# Fitting an antibody Fv to a transposon-transfer assisting protein

A surface that mixes charged and nonpolar side chains poses a chemical problem: a binder must cover the nonpolar groups without cutting nearby charges off from both water and partners. The transposon-transfer assisting protein from Eubacteriales presents such a surface, largely helical, and the binder here is an antibody Fv. The structures and binding effects described below all come from computation rather than experiment.

Target sequence: MAKIQFEQDEYLTMAMFEDKTRTKTMQGMRECLQFIKEDQELTEIVKSTIRKMKSITDEEFKAIDLAPYKQEEGES

Starting Fv: VH: QVQLQQPGAELVKPGASVRLSCKASGYSLKFEAIYWVRQRPGQGLQSIGGIYTSSGATNFNERFKTKATLTVDKSSSIAYLQLNSLTSEDSAVYYCTRSDFGDDDKLTGYWGQGTLVTVSA VL: DIQMTQTTSSLSASLGDRVTISCRASQDIEDYLNWYQQKPDGTVKLLIYYADELGSGVSSRFSGSGSGTDYSLTIKNLEQEDIATYFCQQDSEAPMTFGGGTKLEIK

The predicted pose of the binder on its target:
Amino acid sequence: MAKIQFEQDEYLTMAMFEDKTRTKTMQGMRECLQFIKEDQELTEIVKSTIRKMKSITDEEFKAIDLAPYKQEEGES
Amino acid sequence: QVQLQQPGAELVKPGASVRLSCKASGYSLKFEAIYWVRQRPGQGLQSIGGIYTSSGATNFNERFKTKATLTVDKSSSIAYLQLNSLTSEDSAVYYCTRSDFGDDDKLTGYWGQGTLVTVSA
Amino acid sequence: DIQMTQTTSSLSASLGDRVTISCRASQDIEDYLNWYQQKPDGTVKLLIYYADELGSGVSSRFSGSGSGTDYSLTIKNLEQEDIATYFCQQDSEAPMTFGGGTKLEIK
């Protein structure tokens, strides 16, 4: 088992790009890098998130509860 | 499956603008990018830029920053490349492309058939 | 921008041969390196992504290797349908960039 801990902004990143699988979620983040090149801080957060996700299993990813990190629907 | 449909050809005059379309089917546009690539006769592939369909954010190769504009119409699933101030050097095939996972969990690079743009006086 | 260099612009080989096509990046691209095949009719297909992962529906005669700045595509047991131009492409940093291509001819 990997001892990977995600930072708060990395959980937010995963929640933003969440898709059906770990692999598709990482691919969305990878594609995002092409659009944030001038923001070095954000680029490093996204790259770090991808790197950590590569080191966990699909089952470990599925076990992560991303709901707390998603924007709520229905706000006025 | 994913398909990217492009018109086959466009004939334009120098100095004019043209808008090329790329109609996507068989997938959701959420958090996905459409990239555009130019290939001049006998030359290699040149990346123009990409557009992130959810936000409309764009990225451009420096050579195309003032030449090209990228947009997406999410309701019709059509991405657009507009080329401005055309010269004969812009005569090329223009491809749109994106990636998605196939049934075998391996990445597939989907490419349109390309639009041949001819700039002729 | 990251420059991608394919120093061999054309290559001639025989059916059944094994060939290797090289690609060099101007900086470390952390395995964010793809290989594409463009057939003479202009159609483009992804062969390899993440330096060594086989694309969907791609023959295992193709393989990728390398790391850092130096990458290669290997094609074994060359077949007639392998006549194409092969491009490397990085997506480590915006903007994405392509190598100049290596045209493969079989004789």

Numbering is sequential along each chain. Antibody residues are marked HC (heavy chain) or LC (light chain), and unmarked residues belong to the target. At the start, the heavy chain packs against Phe17, Gln27 and Phe35, while the light chain meets Arg30 and Gln34. Each mutant is made from, and compared with, the parent, meaning the best design so far.

## 1. HC A57W and HC S99R

With HC A57W and HC S99R, the modelled interaction gets stronger. In CDR-H3, HC Ser99 barely reaches Glu31, whereas the long, positive HC Arg99 forms a salt bridge with it. In CDR-H2, HC Trp57 packs against Phe35, which alanine only grazes. HC Tyr35 also gains a hydrogen bond to Glu31, although HC Asp100 loses its salt bridge to Lys24. Either substitution could account for the gain, and this mutant becomes the parent.

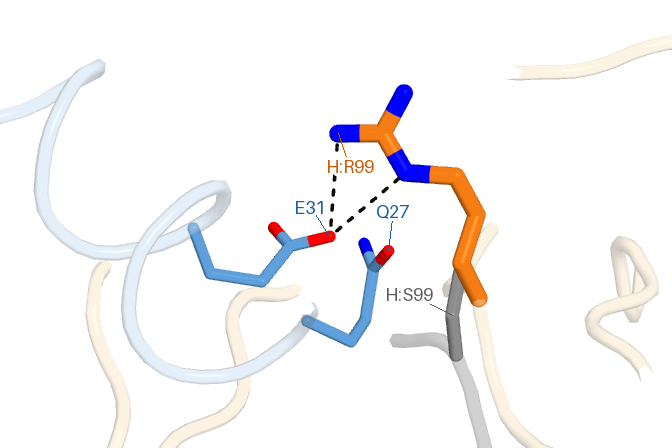
HC S99R is shown near target Gln27 and Glu31, with the old side chain gray, the new one orange and target residues blue. In every panel, a dashed line is a polar contact in that particular model; a bond that most other predictions lack is treated as absent in the text.

## 2. LC Y32F and LC D52S

Combining LC Y32F with LC D52S makes the modelled interaction much stronger. In CDR-L1, LC Phe32 packs against the same residues as the tyrosine: Arg30, Leu33, Lys47 and Ile50. Removing the hydroxyl may suit this patch of aliphatic carbon. In CDR-L2, LC Ser52 gives up the aspartate's salt bridge to Lys54, while elsewhere HC Ser28 gains a hydrogen bond to Lys24. These contacts do not fully explain so large a gain. Both substitutions pass into the new parent.

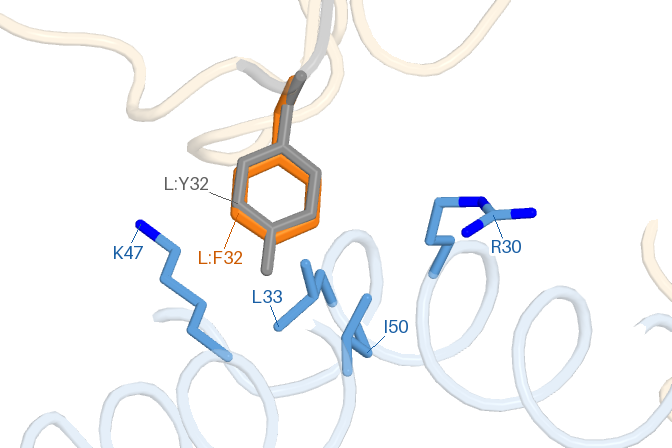
LC Y32F is shown with target Arg30, Leu33, Lys47 and Ile50.

## 3. HC A33N and HC F101V

HC A33N with HC F101V leaves the modelled interaction about as strong as before. HC Asn33 in CDR-H1 adds hydrogen bonds to Glu31, and the smaller HC Val101 in CDR-H3 still packs against Thr23, Lys24 and Gln27. However, HC Phe31 and HC Tyr35 lose their packing on Phe35. Gains and losses may cancel, and the parent is retained.

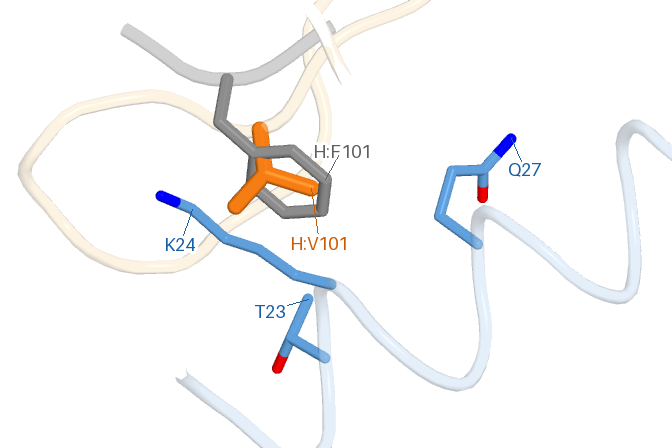
HC F101V is shown beside target Thr23, Lys24 and Gln27.

## 4. LC Y49R and LC P95R

The modelled interaction is much weaker with LC Y49R and LC P95R. No reliable bound arrangement emerges, so any explanation rests on the parent. There, framework residue LC Tyr49 packs against Arg30, and LC Pro95 in CDR-L3 lightly touches Gln34 and Lys37. Both arginines would bring positive charge toward basic target residues, and losing proline could also loosen the loop.

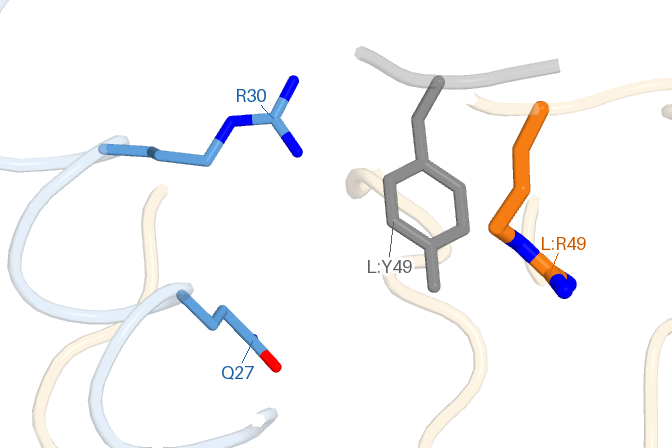
The site of LC Y49R is shown with target Gln27 and Arg30.

## 5. HC S28A and HC G50I

Introducing HC S28A and HC G50I greatly weakens the modelled interaction, and the complex cannot be placed with confidence. Alanine in CDR-H1 lacks the hydroxyl that HC Ser28 offers Lys24. HC Gly50 in CDR-H2 just touches Phe35, and a branched isoleucine may crowd that space. Neither substitution is kept.

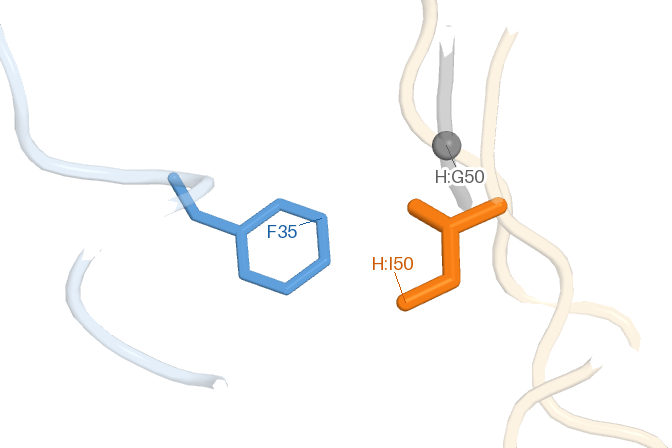
The site of HC G50I is shown next to target Phe35.

## 6. HC G50T and HC F101Y

In the mutant carrying HC G50T and HC F101Y, the modelled interaction gets weaker. HC Thr50 packs against Phe35, and HC Tyr101 keeps packing on Thr23 and Gln27 while its backbone hydrogen-bonds to Lys24. Yet HC Ser28 loses Lys24, and HC Phe31 loses Gly28 and Glu31. As with isoleucine, added bulk at HC position 50 may disturb the fit, though the tyrosine could also contribute.

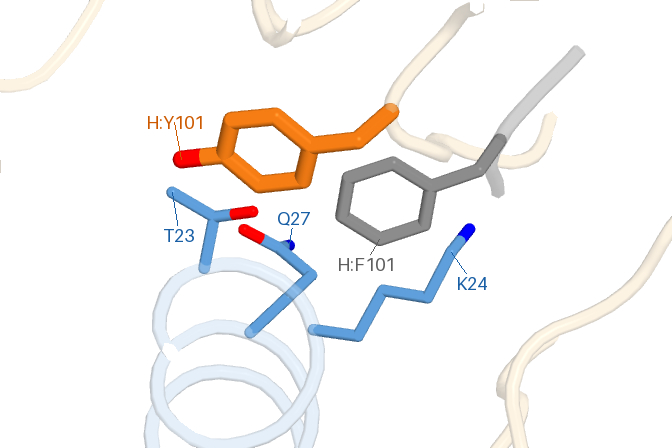
HC F101Y is shown against target Thr23, Lys24 and Gln27.

## 7. HC R99P and HC F101Y

Pairing HC R99P with HC F101Y gives a much weaker modelled interaction. HC Pro99 cannot form the salt bridge to Glu31, and its ring restricts the CDR-H3 backbone. HC Tyr101 adds a hydrogen bond to the backbone of Thr23, but HC Ser28 and HC Leu29 lose contact with Lys24. The missing arginine is a plausible cause, although it is not tested alone.

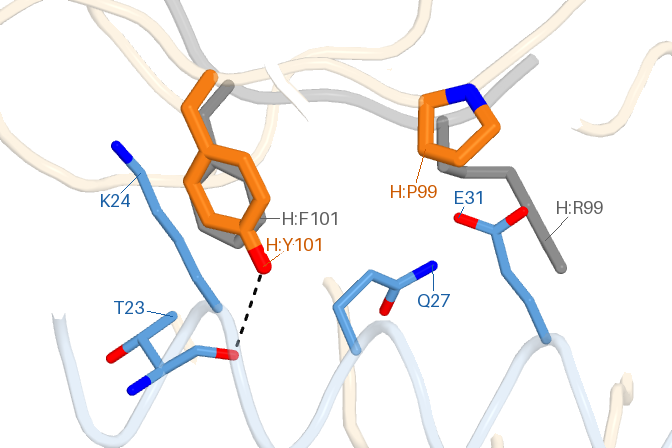
HC F101Y and HC R99P are shown with target Thr23, Lys24, Gln27 and Glu31.

## 8. HC E32Y and HC R99P

HC E32Y and HC R99P together make the modelled interaction far weaker. HC Glu32 in CDR-H1 has no stable target contact, and tyrosine there only brushes Glu31. HC Pro99 packs against Glu31 but cannot balance its charge. Both proline mutants thus lose the salt bridge and fare poorly, which suggests a role for the arginine's charge, a backbone unsuited to proline, or both.

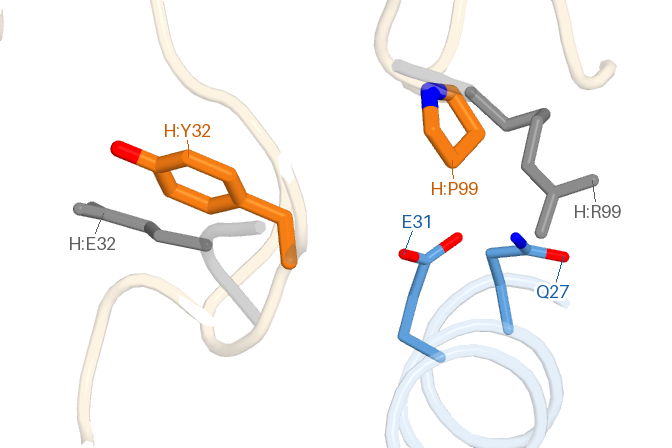
HC R99P and HC E32Y are shown near target Gln27 and Glu31.

## 9. HC Y52W and HC T58V

The modelled interaction is essentially unchanged by HC Y52W and HC T58V, both in CDR-H2. HC Trp52 packs against Phe35 just as tyrosine does, so either aromatic side chain seems to serve. HC Thr58 scarcely touches Phe35, and valine makes no lasting contact. The parent stays in place.

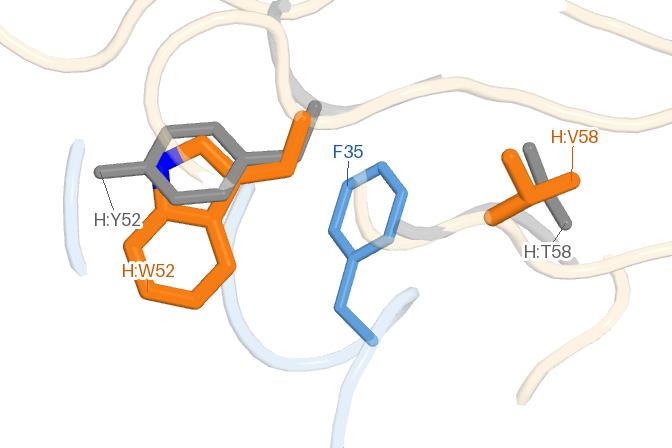
HC Y52W and HC T58V are shown around target Phe35.

## 10. LC F32G and LC Y49F

With LC F32G and LC Y49F, the modelled interaction gets much weaker. Glycine has no side chain to cover Arg30, Leu33, Lys47 and Ile50, so that packing disappears. LC Phe49 contacts Thr23 instead of Arg30. LC Asp31 gains a salt bridge to Lys54, but this apparently cannot offset the missing ring and the CDR-H1 contacts lost at Asp19 and Lys24.

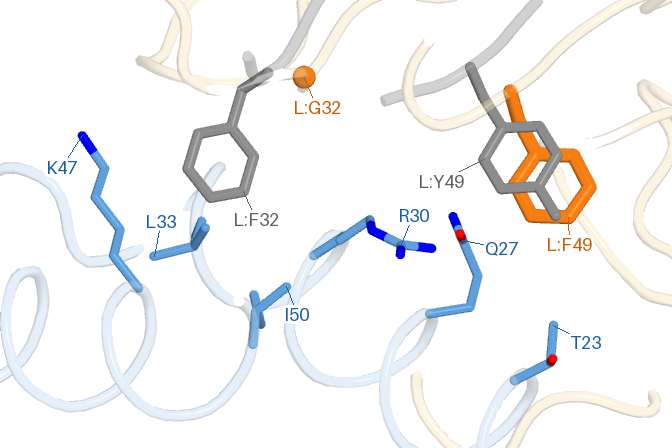
LC F32G and LC Y49F are shown with target Thr23, Gln27, Arg30, Leu33, Lys47 and Ile50.

## 11. HC F101L and LC F32Y

HC F101L and LC F32Y sharply weaken the modelled interaction. HC Leu101 keeps Thr23 and Lys24 but loses Gln27. LC Tyr32 no longer packs on Arg30, and nearby LC Glu30 loses its salt bridge to Arg51. Since the smaller valine is tolerated at HC position 101 in mutant 3, suspicion falls on the restored hydroxyl, although leucine's different shape may matter too.

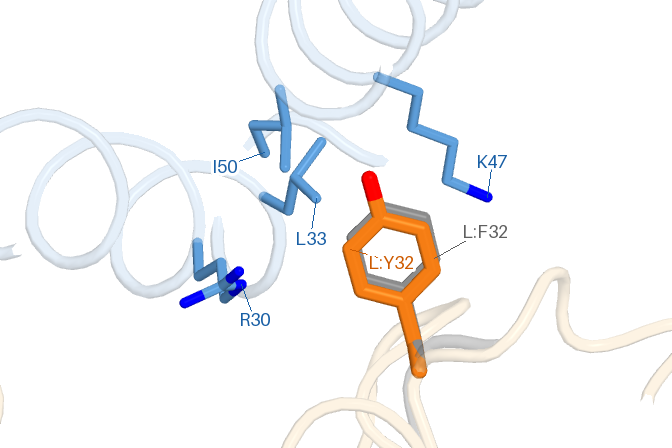
LC F32Y is shown among target Arg30, Leu33, Lys47 and Ile50.

## 12. HC T58D and HC L107K

A much weaker modelled interaction follows from HC T58D and HC L107K. HC Asp58, like threonine, hardly touches Phe35. In CDR-H3, HC Leu107 packs against Gln27, whereas lysine finds no steady partner. The Fv shifts on the target, and HC Leu29 loses Lys24 and Gln27. Trading nonpolar packing for an unpaired charge may be responsible.

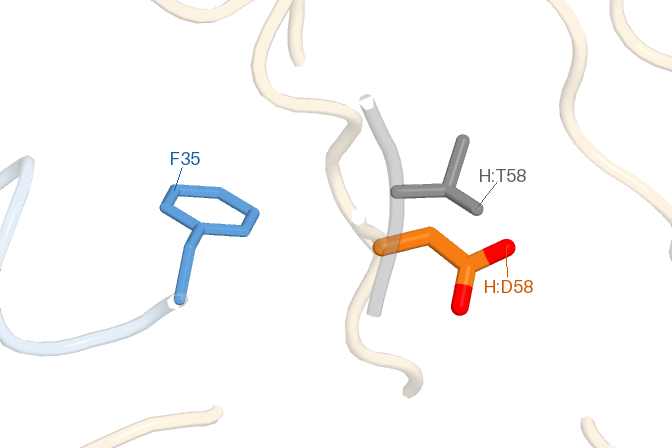
HC T58D is shown near target Phe35.

## 13. LC F32W and LC Y49F

LC F32W with LC Y49F leaves the modelled interaction far weaker. LC Trp32 keeps Arg30 and Ile50 but exchanges Leu33 and Lys47 for Met26 and Gln27, and the Fv settles in a different position. The indole may be too large for the original fit. LC Phe49 again moves from Arg30 to Thr23, so it could share the blame here and in mutant 10.

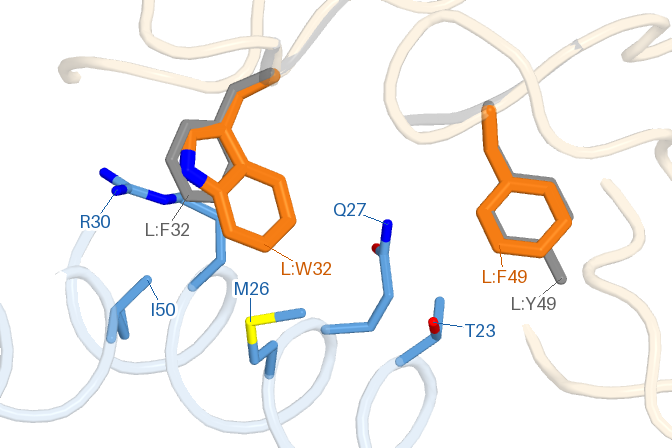
LC F32W and LC Y49F are shown with target Thr23, Met26, Gln27, Arg30 and Ile50, with the parent superimposed on the new pose.

## 14. HC Y35R and LC F32Y

The modelled interaction weakens greatly on introducing HC Y35R and LC F32Y. In CDR-H1, HC Tyr35 hydrogen-bonds to Glu31 and packs against Gln34 and Phe35. Arginine forms a salt bridge to Glu31 but abandons the packing, probably a poor trade when the parent already pairs that charge. LC Tyr32 retains only Arg30, so both substitutions may contribute.

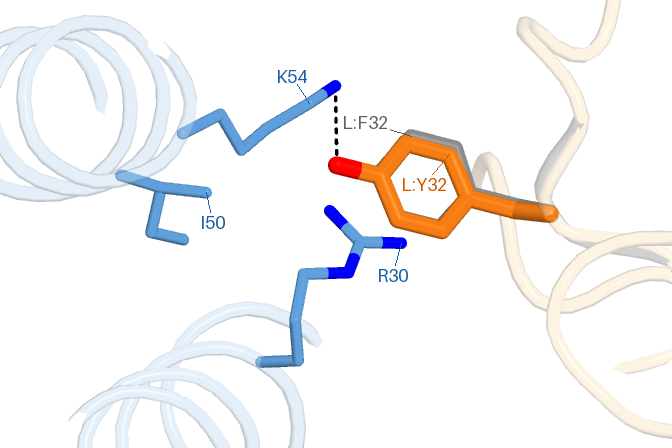
LC F32Y is shown with target Arg30, Ile50 and Lys54, with the parent overlaid on the new pose.

## 15. HC L107I and LC Y50E

HC L107I and LC Y50E make the modelled interaction much weaker. HC Ile107 keeps Gln27 and adds Thr23. In CDR-L2, LC Glu50 forms a salt bridge to Arg30 and still touches Lys54, but loses the tyrosine's packing on Ile50. CDR-H1 contacts with Asp19 and Lys24 also vanish. A carboxylate is probably poor cover for Ile50, though the isoleucine's effect cannot be separated.

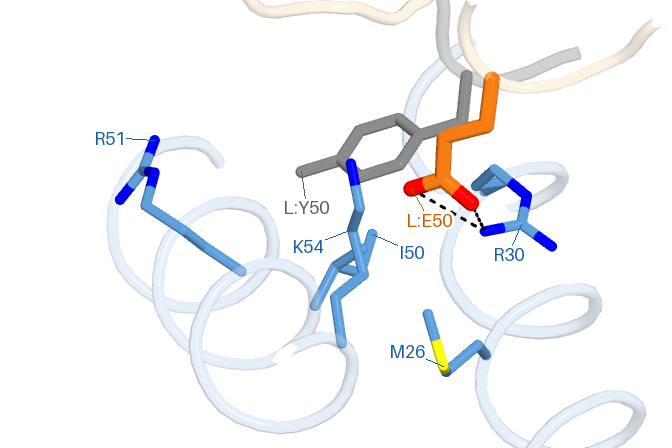
LC Y50E is shown with target Met26, Arg30, Ile50, Arg51 and Lys54.

## The resulting design

Mutant 2 is the best overall, carrying HC A57W, HC S99R, LC Y32F and LC D52S. Its interface is confidently predicted, and its modelled interaction is much stronger than that of the starting Fv.

Final Fv: VH: QVQLQQPGAELVKPGASVRLSCKASGYSLKFEAIYWVRQRPGQGLQSIGGIYTSSGWTNFNERFKTKATLTVDKSSSIAYLQLNSLTSEDSAVYYCTRRDFGDDDKLTGYWGQGTLVTVSA VL: DIQMTQTTSSLSASLGDRVTISCRASQDIEDFLNWYQQKPDGTVKLLIYYASELGSGVSSRFSGSGSGTDYSLTIKNLEQEDIATYFCQQDSEAPMTFGGGTKLEIK

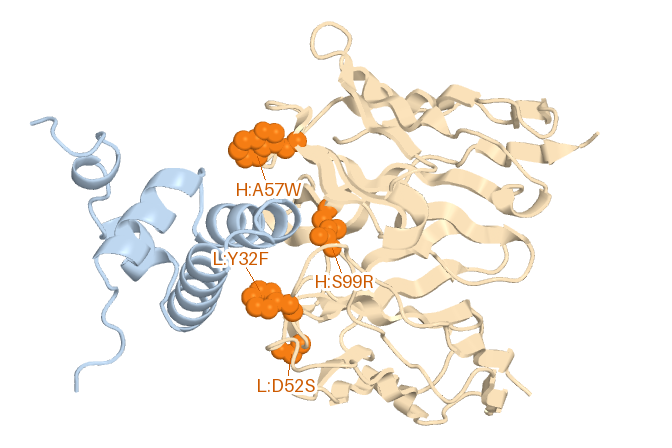
The whole final complex is shown with the target pale blue, the Fv pale orange and side chains that differ from the start as orange spheres.

## What the predictions favor

Because substitutions come in pairs, preferences at single positions remain inferences. On the heavy chain, the predictions favor arginine at HC position 99 opposite Glu31, supported by HC Tyr35. Aromatic residues surround Phe35, including HC Phe31, HC Tyr35 and either tyrosine or tryptophan at HC position 52, with glycine preferred at HC position 50. HC Leu29, HC Leu107 and phenylalanine or valine at HC position 101 pack around Gln27. The hydrogen bond from HC Ser28 to Lys24 is missing in many weaker mutants and may signal a well-seated CDR-H1.

On the light chain, the predictions favor phenylalanine at LC position 32 against Arg30, Leu33, Lys47 and Ile50, accompanied by LC Tyr49 and LC Tyr50. Acidic LC Glu30 pairs with Lys47 and Arg51, and LC Glu53 with Lys54, while the CDR-L3 backbone hydrogen-bonds to Gln34 and Lys37.

The changes to avoid are proline at HC position 99, bulk at HC position 50, glycine, tyrosine or tryptophan at LC position 32, and positive charge facing Arg30 or Lys37. Above all, the predictions favor adding a salt bridge where existing packing survives, rather than giving up a well-packed ring to make one.